Student: How does an antibody grip a surface crowded with arginines and lysines, whose charged tips favor water while their long stems offer something to pack against? That is the problem at this site on a YafO family toxin from a Pseudomonas type II toxin-antitoxin system.

The target is: MQVDVHPDLESALGSDKATFVTRFCDWKKGDEFGSYFFGKNGGYRTPTLDFPQSQLMHVHLVPLHDVKQLGIWNRLSDRRSRKTSNRVLIYAERSSTQYLLIDILEEADDPHTIANMTTQEDKDMMYAYAAIANCYIESGDILIID

The starting Fv is: VH: EVQLVQSGPELKKPGASVKVSCKASGYTSNNPIMNWVRQAPGQGLEWMGWIDLLEGDFTYADDFKGRFVFSLDTSVSTAYLQISSLKAEDTAVYYCERLDDIDNWGQGTLVTVSS VL: DIQVTQSPSSLSASVGDRVTITCITSTDVSKNLNWYQQKPGKVPKLLISGASDLEPGVPSRFSGSGSGTDFTLTISSLQPEDVATYYCLQGYNGLDTFGQGTKVEIK

The two are predicted to dock like this:
């Protein structure tokens, strides 16, 4: 399994990158509900990608700072139920064995509001993720946006 | 405090449509997953699927793919179940349910389909 | 689809009896099995989550056990207010399935 990390996300993860990638690989190889670190997973309906069989993907991450949300996450994890949070990994799937981790939107970023694309700033961010995903799916190259 | 308040009973003829509402008062973003559950008279519970009240995505159970549509109006914190081309076997109580700190059930909506 | 077979379909017991209800799933669902109680004319109520975790306010005479494919709900000493239909729900991979239900009555 090949998991690439966008340079901007790599910089944000720092020394945590290797652990995060290992956890992502374990999650993708294993039972979807068996991971403590990853929850609800899906593709965004908007923005659409250039490839009709592909979507810009996201997965909810264990909360780091919201104590109430962490409590509910732990309860749902114990039940092996679908876990939700306001912390999100945005990623692209080129194949079942090849992924690009694009960005993590933290609790303070309000990722579900960004994904609604109601402001021009939110639209610009989501279209940038779509451009990165399209490039990676097409060629395996990692697009850098200034 | 979170309460799930459903719309009142419906009497419909075969071939009509119905839209059941479930309003979440005191809703937060802690666990936005809402389930829909059906119970035909004298029968057991059937899980119909779920909708995410924040992101609006959903999943239907296999038996409910087709005539059953989940939707959401965030401006009034309300989820909807729409059933088209109603059949007599759609006669049931329809519940909305959300698992948060506690298990929350709507009071149920009886839909009766009779000629 | 994961099939869930609940047994018995009904039972009748005396106050104070130990009651056991079983659910068997067609594939391994780990501990992803909940138990619900529905009294006549009432909405369902979650009793046990994660196979064995008792929900707040549920009397301690209720207990759950099991993992994988075989699950049990036990009422250690049946009370008159326990007359209800009991359902198990498996939630593995987020595609839930209820058991058919077990109607519990007092003799």
């Amino acid at each position: 399994m090949q998991v690439d990390v966008h340079p901007d996300l790599e910089s944000a993860l720092g020394s945590d990158k290797a652990t995060f990638v290992t956890r992502f690989c374990d999650w993708k190889k294993g039972d979807e509900f068996g991971s403590y670190f990853f929850g609800k997973n899906g593709g965004y309906r908007t923005p659409t990608l250039d490839f009709p069989q592909s979507q810009l993907m996201h997965v909810h991450l264990v909360p780091l700072h919201d104590v109430k949300q962490l409590g509910i996450w732990n309860r749902l994890s114990d039940r092996r139920s679908r876990k939700t949070s306001n912390r999100v990994l945005i990623y692209a799937e080129r194949s079942s064995t090849q992924y690009l981790l694009i960005d993590i939107l933290e609790e303070a970023d309000d990722p579900h509001t960004i994904a609604n694309m109601t402001t021009q700033e939110d639209k610009d961010m989501m279209y940038a993720y779509a451009a990165i995903a399209n490039c990676y799916i097409e060629s395996g190259d990692i697009l850098i946006i200034d | 405090e979170v309460q799930l308040v459903q719309s009142g009973p419906e009497l419909k003829k075969p071939g009509a449509s119905v839209k059941v509402s479930c309003k979440a008062s005191g809703y937060t973003s802690n666990n936005p997953i809402m389930n829909w559950v059906r119970q035909a008279p004298g029968q057991g519970l059937e899980w119909m699927g779920w909708i995410d009240l924040l992101e609006g995505d959903f999943t239907y159970a296999d038996d409910f793919k087709g005539r059953f549509v989940f939707s959401l109006d965030t401006s009034v914190s309300t989820a909807y179940l729409q059933i088209s081309s109603l059949k007599a076997e759609d006669t049931a109580v329809y519940y909305c349910e959300r698992l948060d700190d506690i298990d929350n059930w709507g009071q149920g909506t009886l839909v009766t389909v009779s000629s | 689809d994961i099939q869930v077979t609940q047994s018995p379909s009904s039972l009748s017991a005396s106050v104070g009896d130990r009651v056991t209800i079983t659910c068997i799933t067609s594939t391994d669902v780990s501990k992803n099995l909940n138990w619900y109680q529905q009294k006549p004319g009432k909405v369902p109520k979650l009793l046990i989550s994660g196979a064995s975790d008792l929900e707040p306010g549920v009397p301690s005479r209720f207990s759950g056990s099991g993992s994988g494919t075989d699950f049990t709900l036990t009422i250690s000493s049946l009370q008159p207010e326990d007359v209800a239909t009991y359902y198990c729900l498996q939630g593995y991979n987020g595609l839930d399935t209820f058991g058919q239900g077990t109607k519990v009555e007092i003799k």

Tutor: Every structure and outcome here is a computed prediction, not a laboratory measurement. Numbering runs sequentially along each chain. Binder residues carry VH or VL, and unprefixed residues are the target's. Each variant is compared with the template, the best design so far.

Student: VH N30 rests on I72, and VL G91 grazes R80. VH E55 pairs with K40 and hydrogen-bonds to H58, H60 and H112. What does VH N30K/E55R with VL G91N do to the complex?

Tutor: It greatly weakens the predicted complex, leaving no reliable pose. Reversing the charge beside K40 is a likely cause, though three mutations come together.

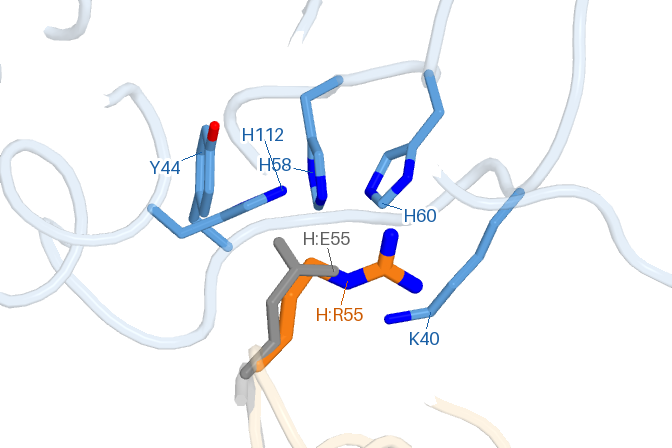
VH E55R is overlaid on the template's pose near K40, H58, H60 and H112, with the old side chain gray, the new orange and target residues blue. Throughout, dashed lines are the polar contacts of just the one model drawn; the text follows the consensus of the predictions, so the two can differ.

Student: I only have budget for improvements. Does VH N30T with VL N93R qualify? Those asparagines touch I72 and F33, respectively.

Tutor: It doesn't; predicted binding is flat. VH T30 reaches K68 as well as I72, while VL R93 only skims the target, so small gains and losses may cancel.

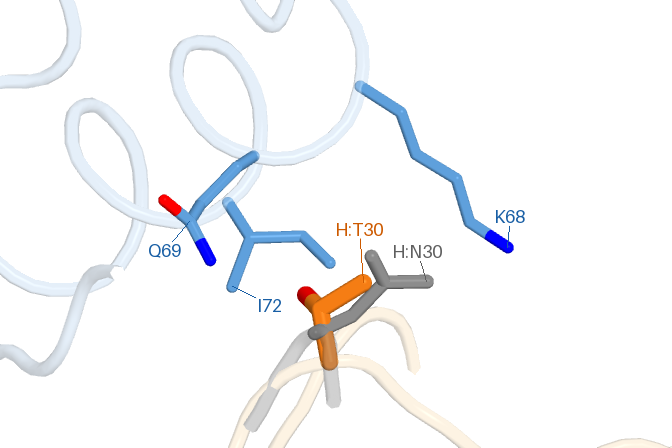
VH N30T is shown with K68, Q69 and I72.

Student: VH E55 holds K40 and the histidines, VL S49 leans on R79, and VL G94 brushes F33 and R82. True or false: VH E55Y with VL S49N/G94T binds less tightly than the template.

Tutor: True, far less tightly in the prediction, with no trustworthy placement. Losing the carboxylate beside K40 is again a suspect, though not isolated.

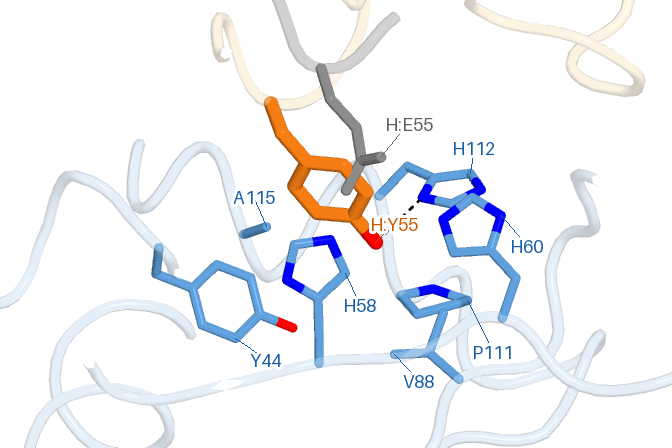
VH E55Y is shown with Y44, H58, H60 and H112.

Student: VH L54 has no steady contact, while VL E55 forms salt bridges with R75 and R79. Following VH L54N with VL E55Q, how does binding compare?

Tutor: It is predicted to be comparable. VH N54 meets H112, while VL Q55 loses both bridges. Either they contribute little or new packing compensates.

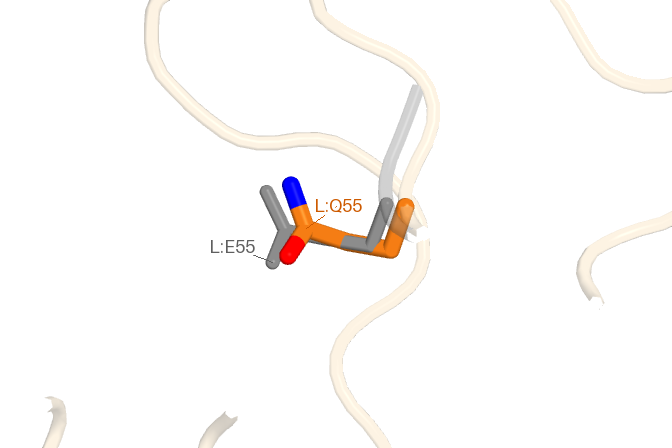
VL E55Q is shown with the old binder overlaid on the new pose and no target residue close enough to draw.

Student: VH S29 grazes Q69, VH D52 pairs with K40, and VL Y92 hydrogen-bonds to D31. What affinity change is expected for VH S29T/D52N with VL Y92I?

Tutor: A large predicted decrease, without a dependable pose. Asparagine keeps aspartate's shape but lacks the charge that complements K40, which may explain it; so may losing the tyrosine.

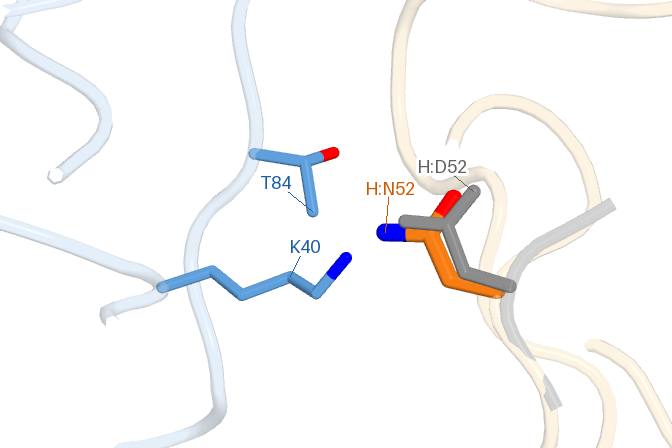
VH D52N is overlaid on the template's pose beside K40 and T84.

Student: Neither VH M34 nor VL D53 steadily touches the target. What would you anticipate from VH M34T with VL D53N?

Tutor: An improvement in predicted binding, so this becomes the template. VL N53 hydrogen-bonds to the backbone of D78, and removing a negative charge near that acid may help. VH T34 makes no steady contact, but could act indirectly.

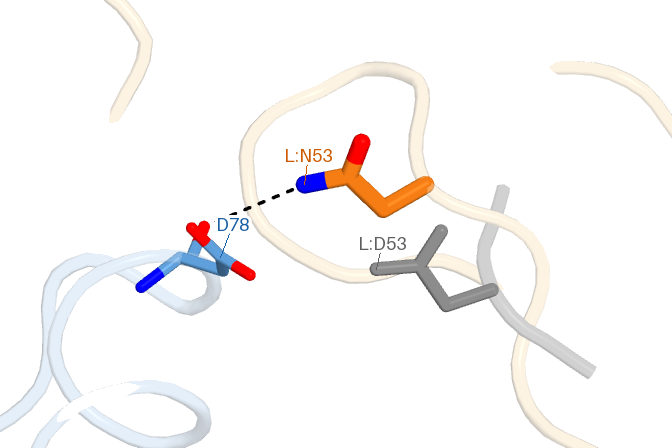
VL D53N is shown with D78.

Student: Now VH D52 pairs with K40, VL S30 hydrogen-bonds to R80, and VL E55 pairs with R79. What does VH D52Q with VL S30E/E55S do to the complex?

Tutor: It sharply weakens modelled binding, and no convincing pose emerges. Another acid is gone from beside K40, although the VL mutations may share the blame.

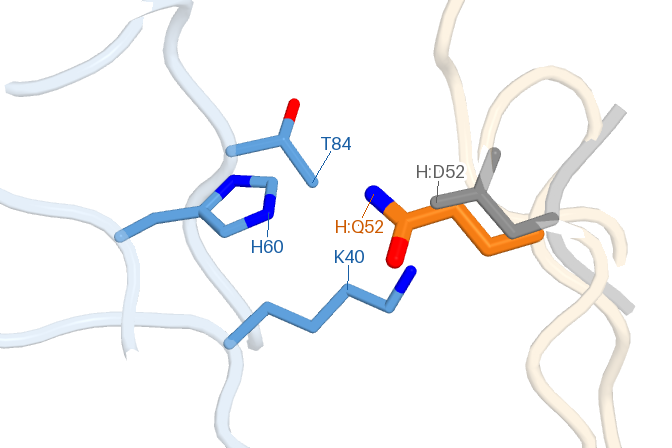
VH D52Q is overlaid on the template's pose near K40, H60 and T84.

Student: In this template, VL N93 hydrogen-bonds to the backbone of E32. Does VL N93R alone earn a place in my budget?

Tutor: It doesn't; predicted binding goes down. Arginine loses that bond and merely brushes F33. Its earlier tolerance may reflect the accompanying mutation, or a template without that bond to lose.

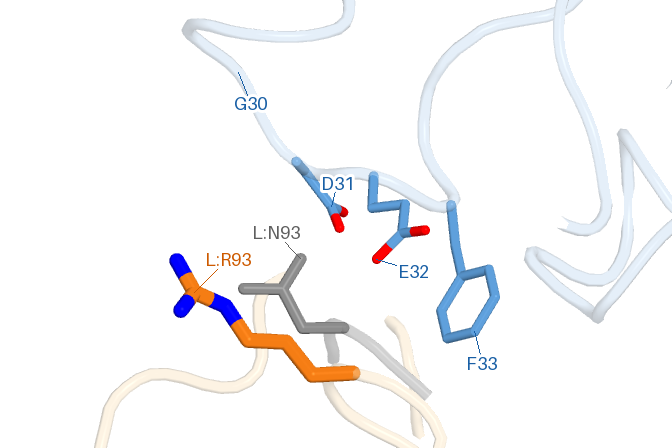
VL N93R is shown with G30, D31, E32 and F33.

Student: VH N31 touches L76, VH L99 lies against L76 and R79, and VL S30 bonds to R80. True or false: VH N31Y/L99G with VL S30Y binds less tightly.

Tutor: False; it is predicted to bind more tightly and becomes the template. VH Y31 covers I72, L76 and T84 and hydrogen-bonds to the backbone of R82. VL Y30 meets D31, while VH G99 scarcely reaches L76. The added aromatic surface plausibly outweighs the lost leucine packing.

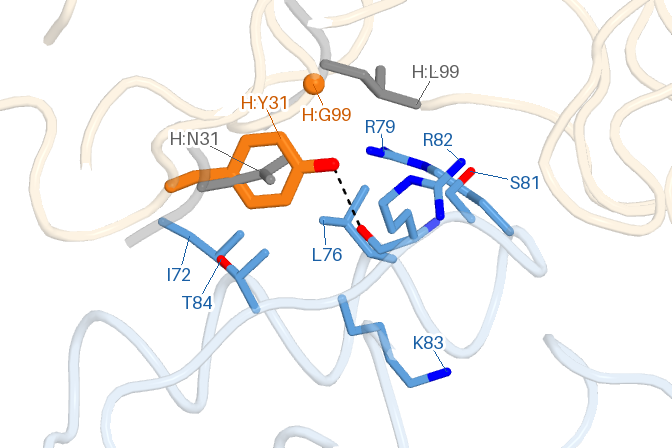
VH N31Y/L99G is shown with I72, L76, R79, R82 and T84.

Student: VH I33 nestles against K40, R82 and T84, VH I102 grazes R79, and VL D96 has no steady contact. How does VH I33Y/I102L with VL D96Y compare with the template?

Tutor: Its computed binding is worse. VH Y33 keeps R82 and T84, but both it and VH W50 lose K40, and VH Y31 loses its backbone bond. The other new residues make no steady contact. Perhaps the ring displaces its neighbors.

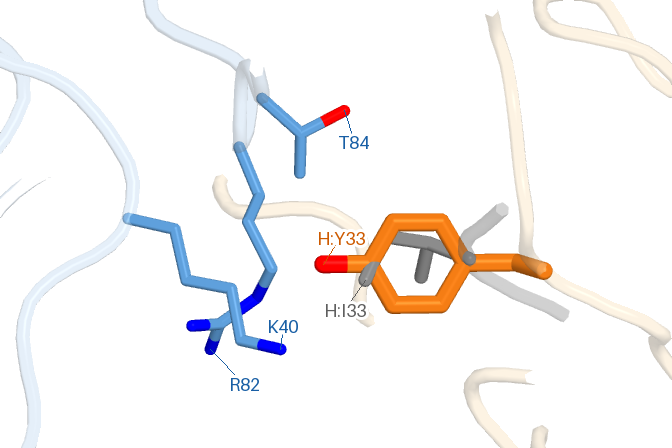
VH I33Y is shown with K40, R82 and T84.

Student: VL K31 only skims R80. What change is expected from VL K31N with VH I33Y, replacing that same isoleucine?

Tutor: A large decrease in predicted affinity. VL N31 lightly touches D78 and R79, while the same K40 packing and VH Y31 bond disappear, again suggesting crowding.

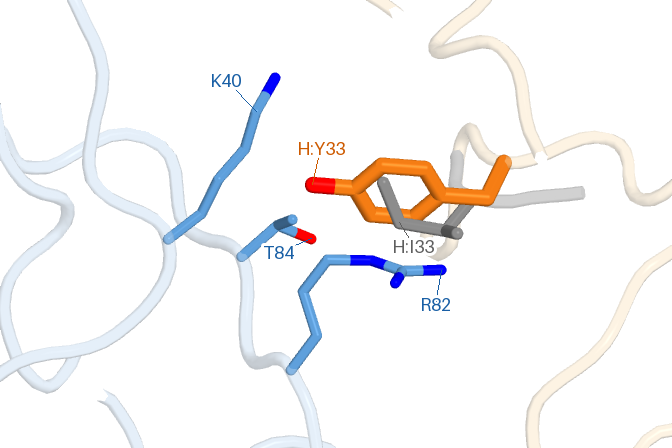
VH I33Y is drawn beside K40, R82 and T84.

Student: What would you anticipate from VH I33Y alone, where isoleucine contacts K40, R82 and T84?

Tutor: A steep decline in predicted binding, so this mutation is enough to do harm. Neither VH Y33 nor VH W50 packs against K40. The space appears to suit a compact, branched side chain.

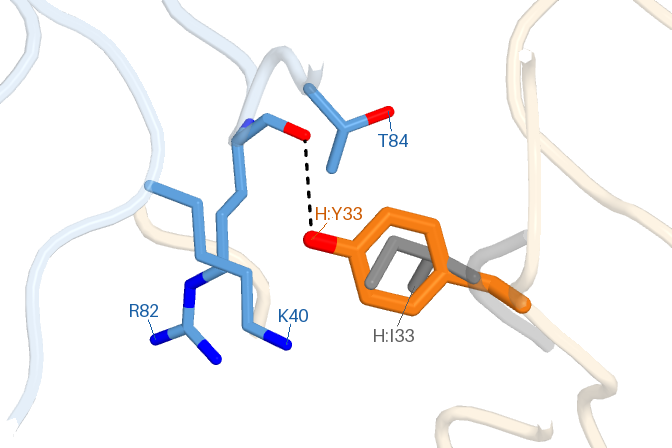
The single mutation VH I33Y is shown with K40, R82 and T84.

Student: With VH I33 against K40, VH L54 lacking steady contact and VL K31 grazing R80, what does VH I33Y/L54N with VL K31N do to the complex?

Tutor: It weakens it in the prediction. VH N54 touches H112 and VL N31 bonds to the backbone of D78, but these gains apparently cannot repay the lost K40 packing.

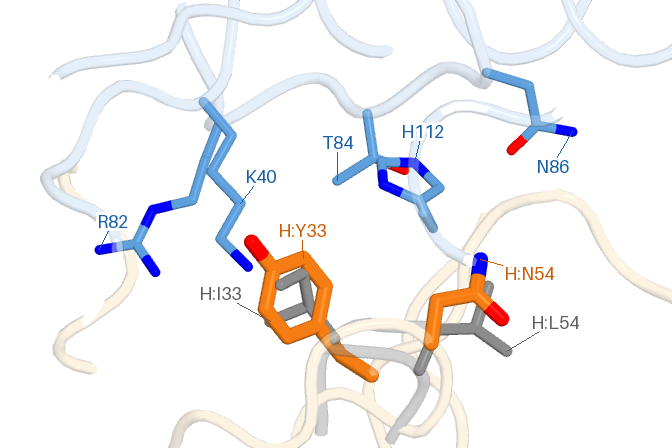
VH I33Y/L54N is shown with K40, R82, T84, N86 and H112.

Student: Does VL K31N alone, replacing the lysine that brushes R80, qualify for my budget?

Tutor: It qualifies; predicted binding goes up, and it becomes the template. VL N31 hydrogen-bonds to the backbone of D78 and lies against R79, while VL N32 gains a bond to the R79 backbone. A short neutral amide probably suits this arginine-rich stretch better than lysine, a benefit seemingly masked by VH I33Y.

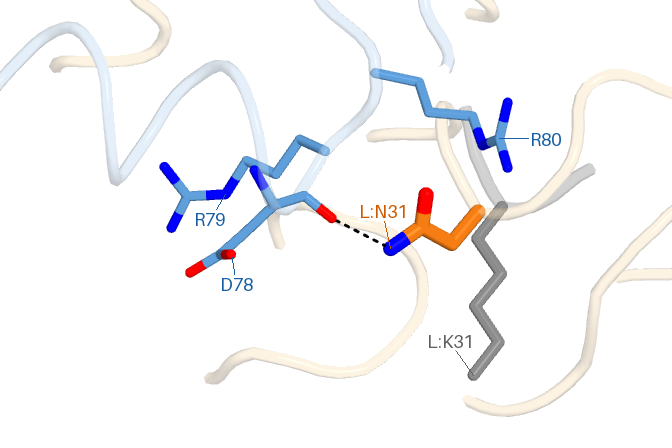
VL K31N is shown near D78, R79 and R80, with the old binder overlaid on the new pose.

Student: VL E55 now scarcely reaches R79, and VL G94 skims F33 and R82. True or false: VL E55K/G94Y binds less tightly.

Tutor: False; predicted binding is roughly equal, so the template stays. VL Y94 settles against F33 and R82, but VL K55 puts a positive charge near R75. Packing and repulsion may offset each other.

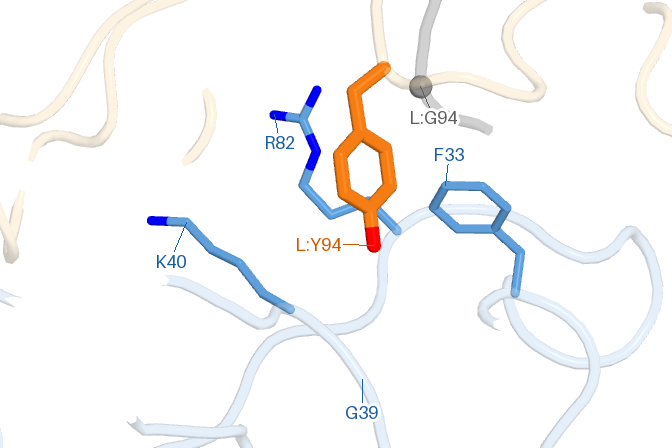
VL G94Y is shown with F33, G39, K40 and R82.

Student: VH Y31 covers I72, L76 and T84 and bonds to the R82 backbone, while VH D57 pairs with K40. Following VH Y31F/D57E, how does binding compare?

Tutor: It is predicted to be far worse, with no reliable pose to explain why. Phenylalanine lacks the hydroxyl, and glutamate extends the charge by one carbon. Either seemingly conservative mutation could be responsible.

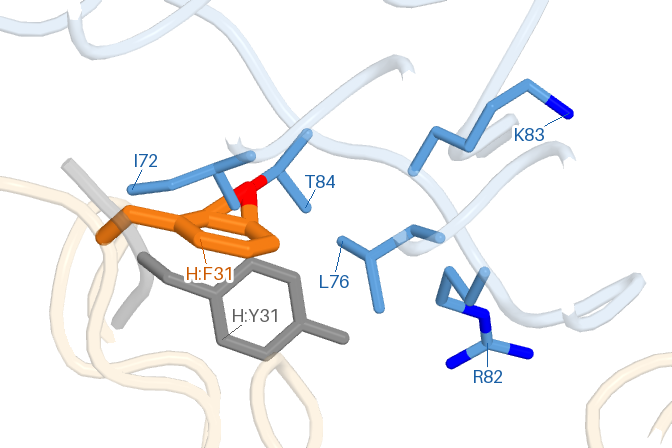
VH Y31F is shown with I72, L76, R82, K83 and T84.

Student: Which design comes out best overall?

Tutor: The one carrying VH N31Y/M34T/L99G and VL S30Y/K31N/D53N. It has a confidently modelled interface and is predicted to bind far better than the start.

Its sequence is: VH: EVQLVQSGPELKKPGASVKVSCKASGYTSNYPITNWVRQAPGQGLEWMGWIDLLEGDFTYADDFKGRFVFSLDTSVSTAYLQISSLKAEDTAVYYCERGDDIDNWGQGTLVTVSS VL: DIQVTQSPSSLSASVGDRVTITCITSTDVYNNLNWYQQKPGKVPKLLISGASNLEPGVPSRFSGSGSGTDFTLTISSLQPEDVATYYCLQGYNGLDTFGQGTKVEIK

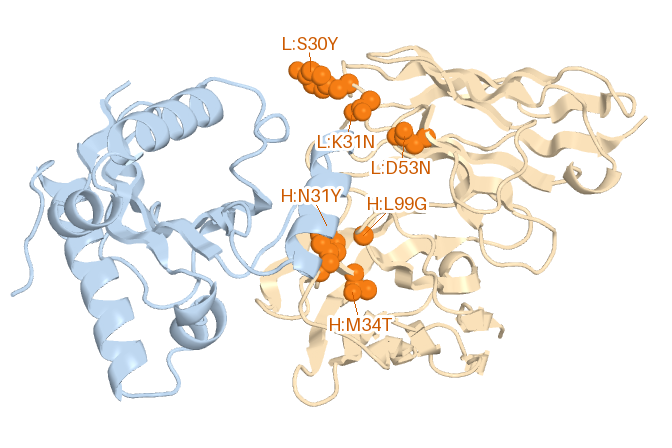
The whole final complex shows the target in pale blue, the binder in pale orange and side chains differing from the start as orange spheres.

Student: What does this target want from a binder, then?

Tutor: The predictions favor an acidic cluster of VH D52, E55 and D57 around K40, with VH E55 also bonding to H58 and H60, and VH I33 and VH W50 packing against the lysine. They favor tyrosine at VH 31, spanning I72, L76 and T84 and bonding to the R82 backbone. Along D78 to R80, they favor neutral amides that can bond to backbone, as at VL 31, 32 and 53, with tyrosines at VL 30 and 92 against D31.

They argue against tyrosine at VH 33 and arginine at VL 93. Every variant altering an acid around K40 also fares far worse, though always with other mutations, whereas the acid at VL 55 is twice replaced in variants that hold level. On this basic surface, the predictions favor negative charge concentrated on one lysine, with packing and backbone hydrogen bonds doing much of the work elsewhere.